The starting design is a nanobody modelled against a bacterial DUF3846 domain-containing protein. Every structure and every verdict on binding here comes from computation, not from experiment.

The nanobody's sequence is: QVQLQESGGGLVQAGGSLRLSCTTSGFTRSIFRLSWFRQAPGEEREFVGEILTPSGSTRYADSVKGRFTISRDNAKNTFYLQMNSLKTEDTAVYYCARLIYPIAGSEDPKYYHPWGQGTQVTVSS

The target's sequence is: MKEEKIKVLALLPMELPKEIELDNTLEAMQKFVGGLIECITLSDTGSAVTLVCNDEGKLLGLPLNRPLWDGADVLAGPGFLAGCDNEGNLTSLPQSAMDFYKEKFRAFIIEI

This is the structural model for those sequences.
Amino acid sequence: MKEEKIKVLALLPMELPKEIELDNTLEAMQKFVGGLIECITLSDTGSAVTLVCNDEGKLLGLPLNRPLWDGADVLAGPGFLAGCDNEGNLTSLPQSAMDFYKEKFRAFIIEI
Amino acid sequence: QVQLQESGGGLVQAGGSLRLSCTTSGFTRSIFRLSWFRQAPGEEREFVGEILTPSGSTRYADSVKGRFTISRDNAKNTFYLQMNSLKTEDTAVYYCARLIYPIAGSEDPKYYHPWGQGTQVTVSS
């Protein structure tokens, strides 16, 4: 069963990570990121964590957010972290992942 | 920038077989869920089947179950649709597409981007 609302970790350019509640719909997620979404798996915690972001963020020149994979890639524009269940649904981010990524992403890219 | 390209379509007799390919390019990250759809003239795009990576699990529409098989060639970034025991009702343009919104069992085309350009399969009696 798909959760109707999920608790996620919002990552906004130039802002500290923030826990928010988001409707678990494509429409809400596209509104949050400002365009078509892309889902990226992060595996830092041993559990699959999904980063949802703008599919074209770098092409659109959106503000840089955080480096990914020690700088091998970069998040551009708004994004958020969610969990994923065994059926393939996005879910609320587990609290252990929430706490881990709040710390990992405290530092953000500063643009002038 | 990300692109999917279907190939392998053509004319085949009923009862025959055909193998379609979906070649990926421009993806810097793994596709976790890829589906095949088809569209006959005057109809909406119809879900055919899906494959989940890395597990390789597949699911098929009832109309093709047991006749069609989806697979992946990891070395070539290519997905395949093997179509056996083809029927005239299988005549359609076939598309591959990446799921962008993870949701169990969804077959709604709005949850997929990008789409390939399609490849025509025509099954003659």
């Amino acid at each position: 069963m798909k959760e109707e609302k999920i608790k996620v970790l919002a990552l906004l350019p130039m802002e500290l990570p923030k826990e928010i509640e988001l409707d678990n719909t494509l429409e809400a997620m596209q509104k949050f990121v400002g365009g078509l979404i892309e889902c990226i798996t992060l595996s830092d915690t041993g559990s699959a964590v999904t980063l949802v972001c703008n599919d074209e963020g770098k092409l659109l020149g959106l503000p840089l957010n955080r480096p990914l994979w020690d700088g091998a890639d970069v998040l551009a524009g708004p994004g958020f972290l969610a969990g994923c269940d065994n059926e393939g649904n996005l879910t609320s981010l587990p609290q252990s992942a929430m706490d881990f990524y709040k710390e990992k992403f405290r530092a953000f890219i500063i643009e002038i | 920038q990300v692109q999917l390209q279907e190939s392998g379509g053509g004319l085949v007799q009923a009862g025959g077989s055909l193998r379609l390919s979906c070649t990926t390019s421009g993806f810097t990250r793994s596709i976790f869920r890829l589906s095949w759809f088809r569209q006959a003239p005057g109809e909406e795009r119809e879900f055919v089947g899906e494959i989940l990576t890395p597990s390789g699990s597949t699911r098929y529409a009832d109309s093709v179950k047991g006749r069609f098989t989806i697979s992946r060639d990891n070395a070539k970034n290519t997905f395949y649709l093997q179509m056996n025991s083809l029927k005239t009702e299988d005549t359609a343009v076939y598309y591959c597409a990446r799921l962008i919104y993870p949701i169990a069992g969804s077959e709604d085309p709005k949850y997929y981007h990008p789409w390939g350009q399609g490849t025509q399969v025509t099954v003659s009696s």

Residues are numbered sequentially along each chain, not by an antibody scheme. CDR3 supplies most of the interface. Its Tyr101 hydrogen-bonds to the target's Asn24 and nestles among Thr25, Leu26, Met29, Ile37 and Leu90, while the binder's Ile100 and Pro102 cover neighbouring nonpolar surface. Around them, the binder's Arg98 pairs with target Asp55, Lys110 with target Glu27, and Arg29 of CDR1 with target Glu38 and Asp73. This design is our first running best.

What does A104N do to the bound state? It is predicted to destabilise it. Ala104 in CDR3 rests against the target's Glu87, and its backbone hydrogen-bonds to Asn89. With asparagine there, the binder cannot be placed reliably, perhaps because this close approach leaves little room for a larger side chain.

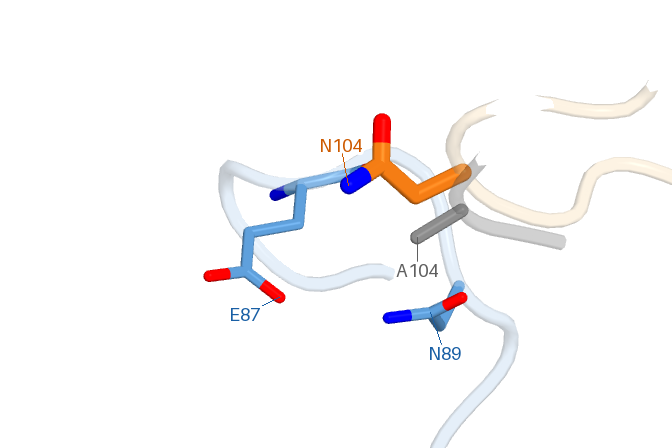
A104N beside target Glu87 and Asn89, with the old side chain gray, the new one orange and target residues blue. Each close-up shows one of several predicted models, with close polar atoms joined by dashes; a bond that most other predictions lack is treated as absent in the text.

How does a variant with I100L and K110V compare with the running best? It is expected to underperform by a wide margin. In CDR3, Ile100 touches the target's Ile37, and Lys110 forms the salt bridge to Glu27. Leucine changes the branching, valine removes the charge, and no dependable pose remains. Either mutation could be responsible.

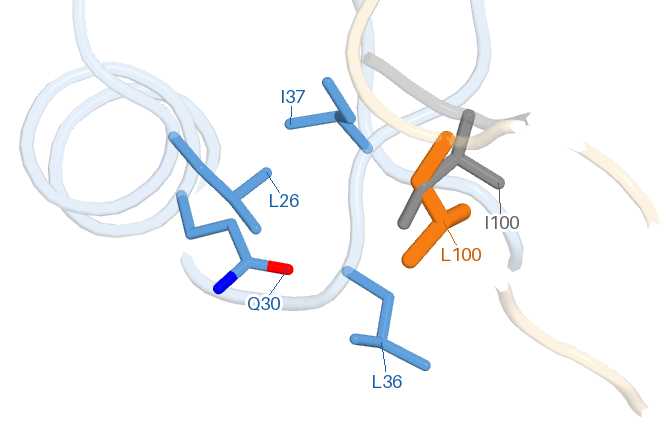
I100L near target Leu26, Gln30, Leu36 and Ile37.

Should H113Y be avoided? Not necessarily; it is predicted to be neutral. Histidine and tyrosine at this CDR3 position both lie against the target's Leu36, which suggests that either ring offers enough surface. The running best keeps His113.

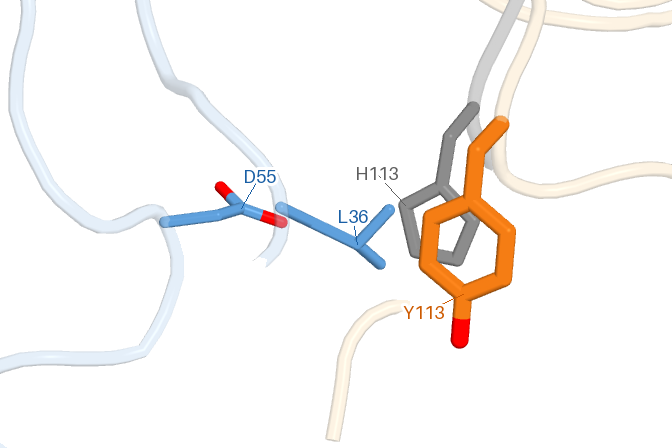
H113Y near target Leu36 and Asp55.

Would F32G with P102L be expected to raise or lower binding? Lower it, and sharply. Phe32 in CDR1 only grazes the target's Cys39, whereas Pro102 sits against both Cys39 and Leu90. The variant finds no convincing placement. Adding a glycine and removing a proline could each loosen a loop, but we cannot separate their effects.

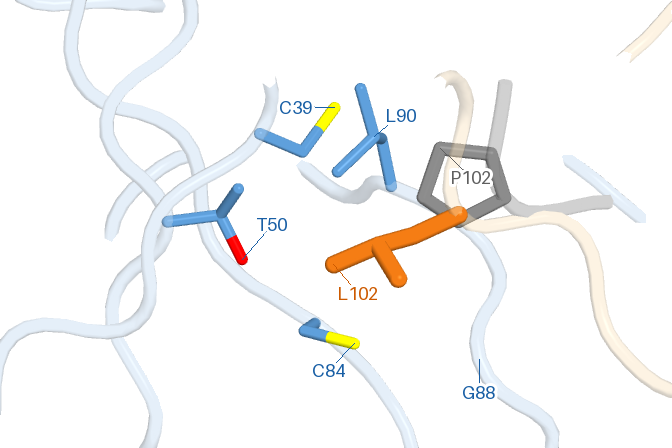
P102L among target Cys39, Thr50, Cys84, Gly88 and Leu90.

How would you characterise the impact of R98K, Y101L and I103L together? The modelled bound state is greatly destabilised. These CDR3 residues hold the target at Asp55, at the patch around Leu26, and at Lys2 and Gly88, respectively. Lysine keeps the charge but lacks arginine's broad hydrogen-bonding group, and leucine has neither tyrosine's ring nor its hydroxyl. The new pose is too uncertain to show which change matters.

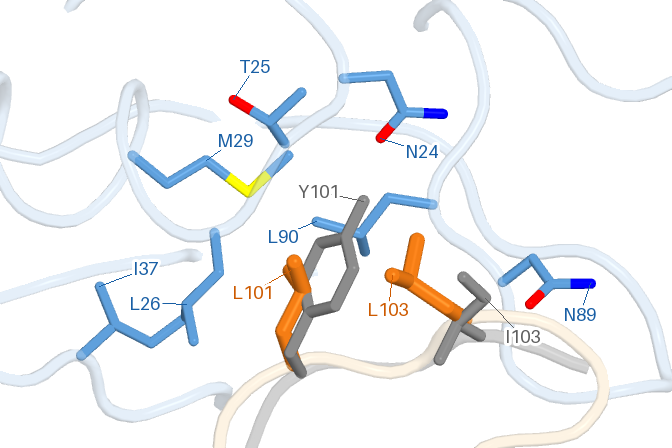
Y101L and I103L with target residues including Asn24, Leu26, Asn89 and Leu90.

How does A104L fare against the running best? It is predicted to fall far short, with no trustworthy arrangement to replace alanine's contacts with target Glu87 and Asn89. A polar and a nonpolar replacement have now both ranked lower, so size is the likelier problem.

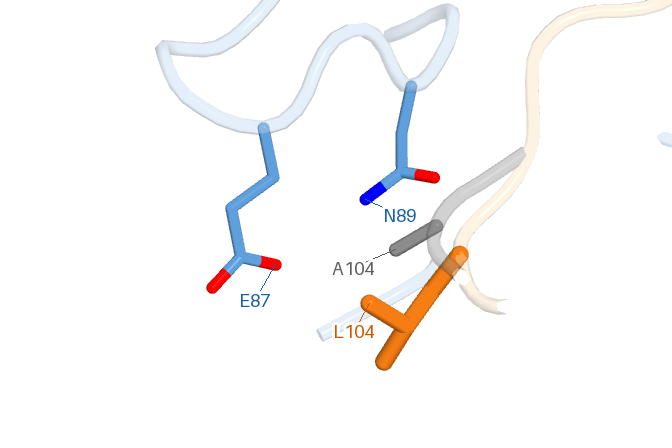
A104L beside target Glu87 and Asn89.

Is R98T a mutation to avoid? Yes, predicted binding drops steeply. Threonine is short and uncharged, so it cannot reproduce arginine's salt bridge to the target's Asp55, and the complex is left poorly defined. Because this mutation comes alone, it points directly to Arg98, probably as a charged anchor.

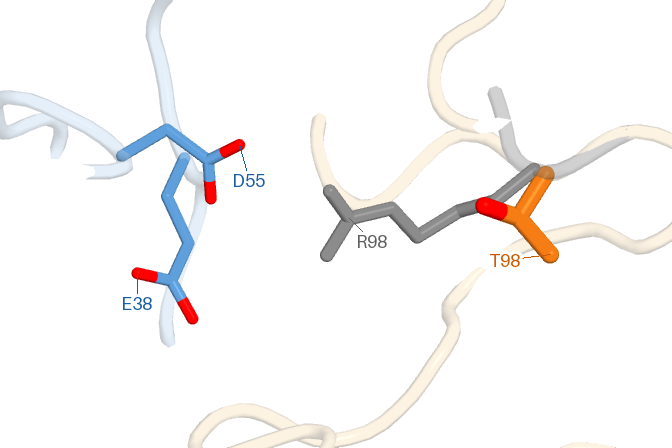
R98T laid onto the earlier design's pose, near target Glu38 and Asp55.

Would R33G, L52R and E107D together raise or lower binding? Raise it substantially, the prediction says. Leu52 in CDR2 has no lasting contact, but the longer, polar arginine hydrogen-bonds to the backbone of target Gly88. Arg33 in CDR1 only brushes that same residue, so reducing it to glycine may make room. The binder's Phe32 also settles against target Cys39, while position 107 in CDR3 stays unengaged. Credit belongs to the set, and all three mutations enter the running best.

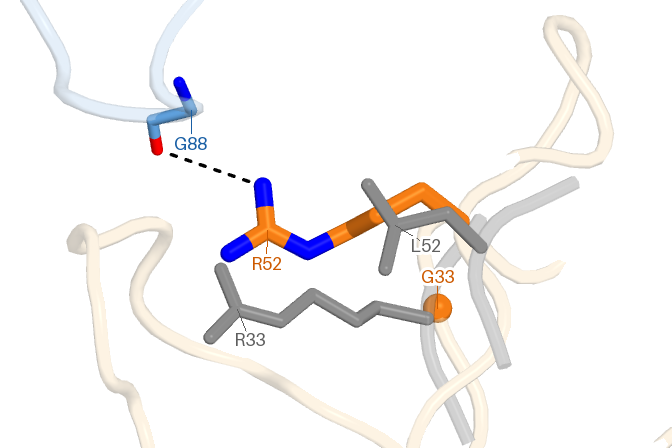
L52R and R33G near target Gly88.

What is the impact of F32A on the bound state? It is predicted to stabilise it. Phenylalanine lies against the target's Cys39 and Cys84, whereas alanine scarcely reaches Cys39. Meanwhile the binder's Ser30 gains a hydrogen bond to the backbone of target Thr41, and Arg52 loses its bond to target Gly88. Removing the bulky ring may let CDR1 sit more comfortably. Ala32 is carried forward.

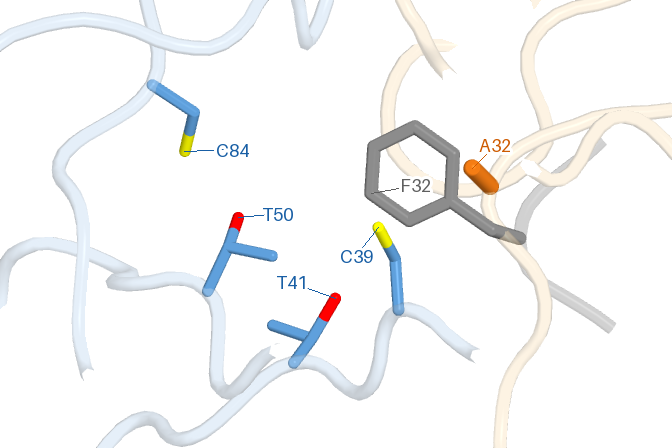
F32A among target Cys39, Thr41, Thr50 and Cys84.

How does D107E compare with this running best? It is expected to match it. The mutation restores the original CDR3 glutamate with no change of charge, and neither side chain keeps a steady hold on the target. Asp107 stays.

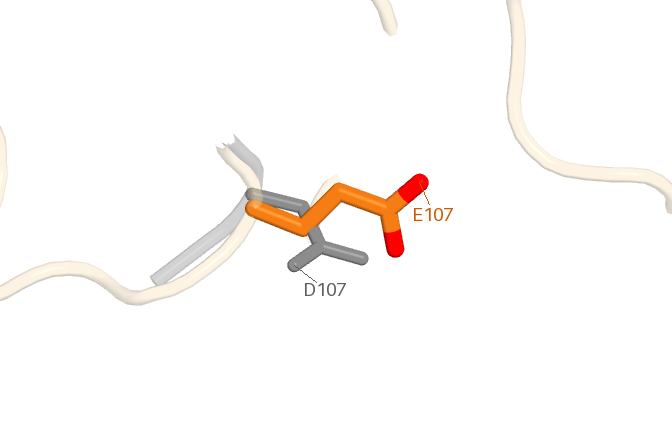
D107E, with no target residue close enough to be drawn.

Should we avoid S57T with I103V? Not necessarily; computed binding is about the same. In CDR2, threonine gives up serine's hydrogen bond to target Glu87, while in CDR3 valine meets target Lys2 just as isoleucine does. That bond seems dispensable, unless the two changes offset each other. Neither is kept.

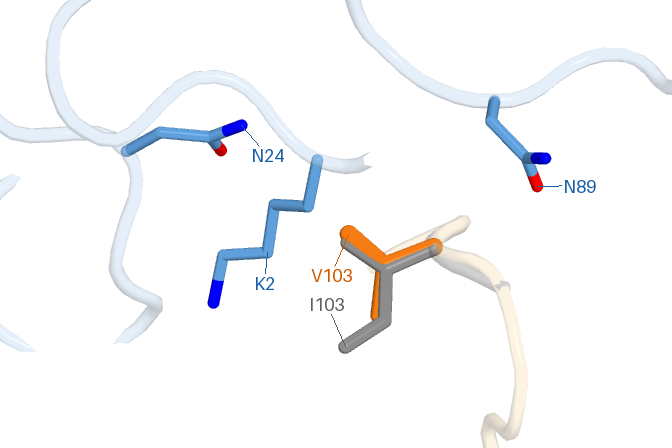
I103V near target Lys2, Asn24 and Asn89.

Which way would R52Y be expected to move binding? Down, by a long way. In the running best, Arg52 hydrogen-bonds to the target's Asn89 and the backbone of Glu87; tyrosine merely leans on Gly88. The losses spread: Ser30 parts from target Thr41, Ile100 from target Ile37, and Tyr101 from the backbone of target Thr25. A flexible hydrogen-bond donor apparently suits this polar site better than a rigid ring.

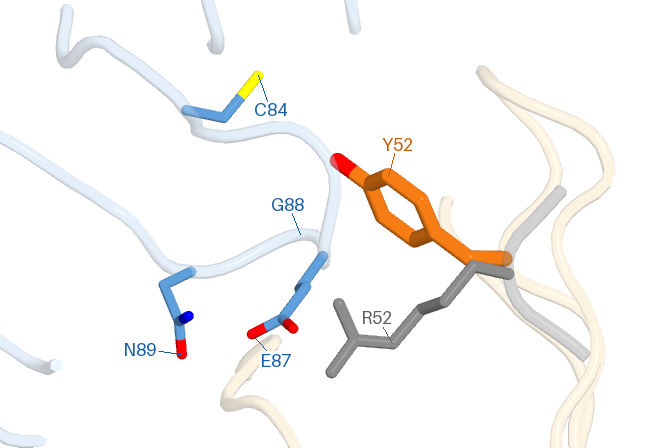
R52Y near target Cys84, Glu87, Gly88 and Asn89.

What happens to the bound state with R29Y and Y101L? It is predicted to be severely destabilised, leaving no reliable pose. Arg29 forms salt bridges with the target's Glu38 and Asp73 and lies along Ile40 and Trp69. Tyrosine cannot supply that charge, and leucine at 101 cannot offer a hydroxyl to target Asn24 and Thr25. Both losses are plausible causes.

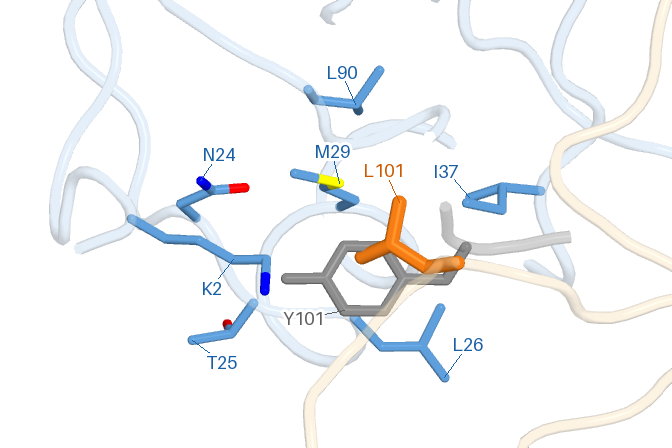
Y101L with target residues including Asn24, Thr25, Leu26 and Met29.

How does I100P measure up to the running best? It is expected to underperform badly. Isoleucine offers a nonpolar surface to the target's Ile37, whereas the proline variant cannot be positioned with any certainty. Proline restricts the backbone and removes its amide hydrogen, which may distort CDR3 right beside Tyr101.

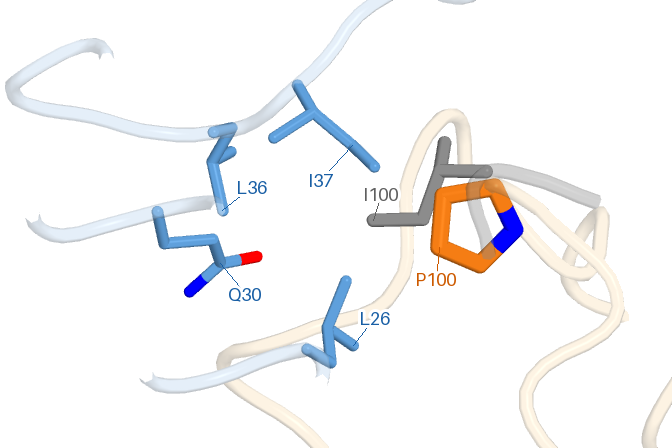
I100P near target Leu26, Gln30, Leu36 and Ile37.

Should the combination of Y101E, P102E and K110I be avoided? Yes, modelled binding falls heavily, and no clear pose emerges. Tyr101 and Pro102 cover largely nonpolar target residues, including Leu26, Met29, Cys39 and Leu90, where burying glutamates would probably be costly. Isoleucine at 110 also cannot pair with target Glu27. The shares of blame are unknown.

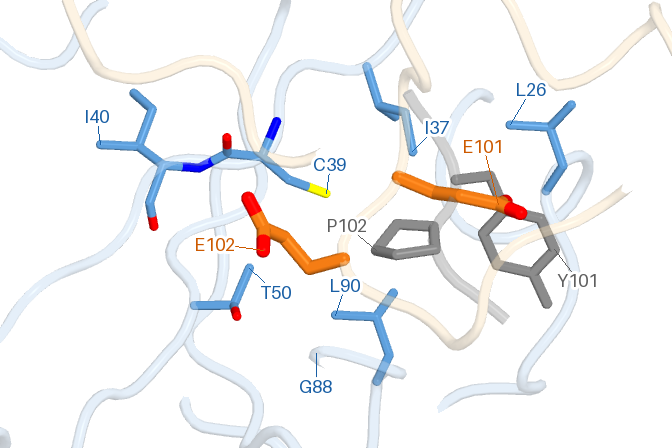
Y101E and P102E laid onto the earlier design's pose, near target Leu26, Ile37, Cys39 and Leu90.

Would Y101F, K110E and H113G raise or lower binding? They are predicted to lower it greatly. Phe101 keeps most of tyrosine's nonpolar contacts but loses the hydrogen bonds to target Asn24 and Thr25. Glu110 forfeits the salt bridge to target Glu27, whose charge it now shares, and Gly113 lets go of target Leu36. The binder's Arg29 and Ile100 also slip from target Trp69 and Ile37. With so much lost at once, no single mutation can be blamed.

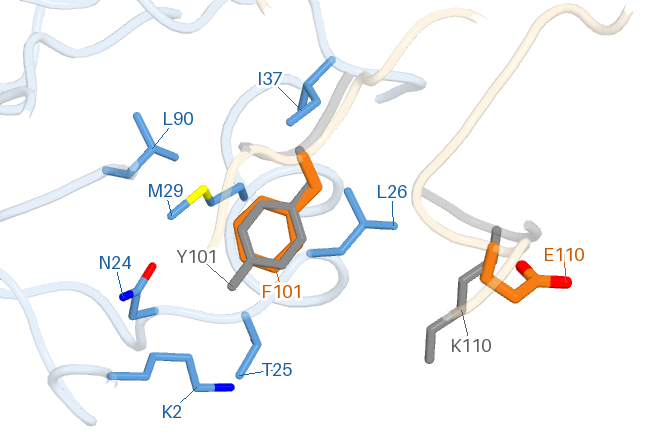
Y101F and K110E with target residues including Asn24, Thr25, Leu26 and Leu90.

How would you characterise the effect of A32I with S106A? The modelled bound state is stabilised. Isoleucine rests against target Cys39, which alanine hardly reaches, while position 106 in CDR3 makes no lasting contact either way. CDR1 also rearranges. Its Phe27 now covers the target's Glu38, Ile40 and Trp69, and Arg29 leaves Glu38 and Ile40 while escaping the like charge of target Lys58. The contacts hint at Ile32 as the cause, though it is not tested alone. Both mutations are kept.

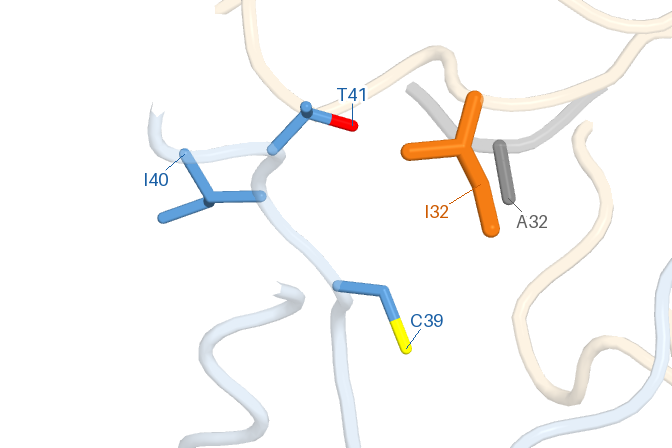
A32I near target Cys39, Ile40 and Thr41.

This variant is the best overall, and its predicted binding ranks far above the start. It carries F32I, R33G, L52R, S106A and E107D, and its sequence is: QVQLQESGGGLVQAGGSLRLSCTTSGFTRSIIGLSWFRQAPGEEREFVGEIRTPSGSTRYADSVKGRFTISRDNAKNTFYLQMNSLKTEDTAVYYCARLIYPIAGADDPKYYHPWGQGTQVTVSS

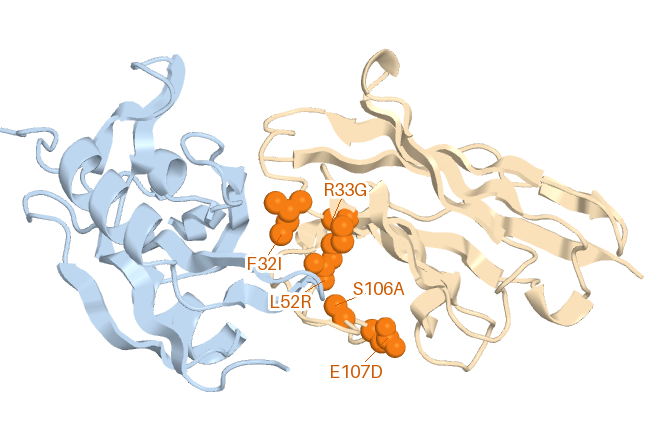
The whole final complex, with the target pale blue, the binder pale orange and side chains that differ from the start as orange spheres.

So what does this target want from a binder? The predictions favor a CDR3 that covers the target's Leu26, Met29, Ile37, Cys39 and Leu90 with isoleucine at 100, tyrosine at 101 and proline at 102, the tyrosine also bonding to target Asn24. They favor a small residue at 104, where the binder's backbone meets target Asn89, and arginine at 98, which in the final complex pairs with target Glu38 and Asp55. Lysine at 110 complements target Glu27, although the evidence there, as at 101 and 102, comes only from combined mutations.

Outside CDR3, they favor arginine at 52, together with glycine at 33, to reach the target's backbone near Gly88. A medium-sized nonpolar residue at 32 appears to suit target Cys39, with the binder's Phe27 covering target Ile40 and Trp69. Positions 57, 103, 107 and 113 seem to tolerate modest swaps. What the predictions discourage is bulk at 104, proline at 100, tyrosine at 52, acidic side chains over the nonpolar patch, and loss of the positive charges facing the target's Asp55 and Glu27.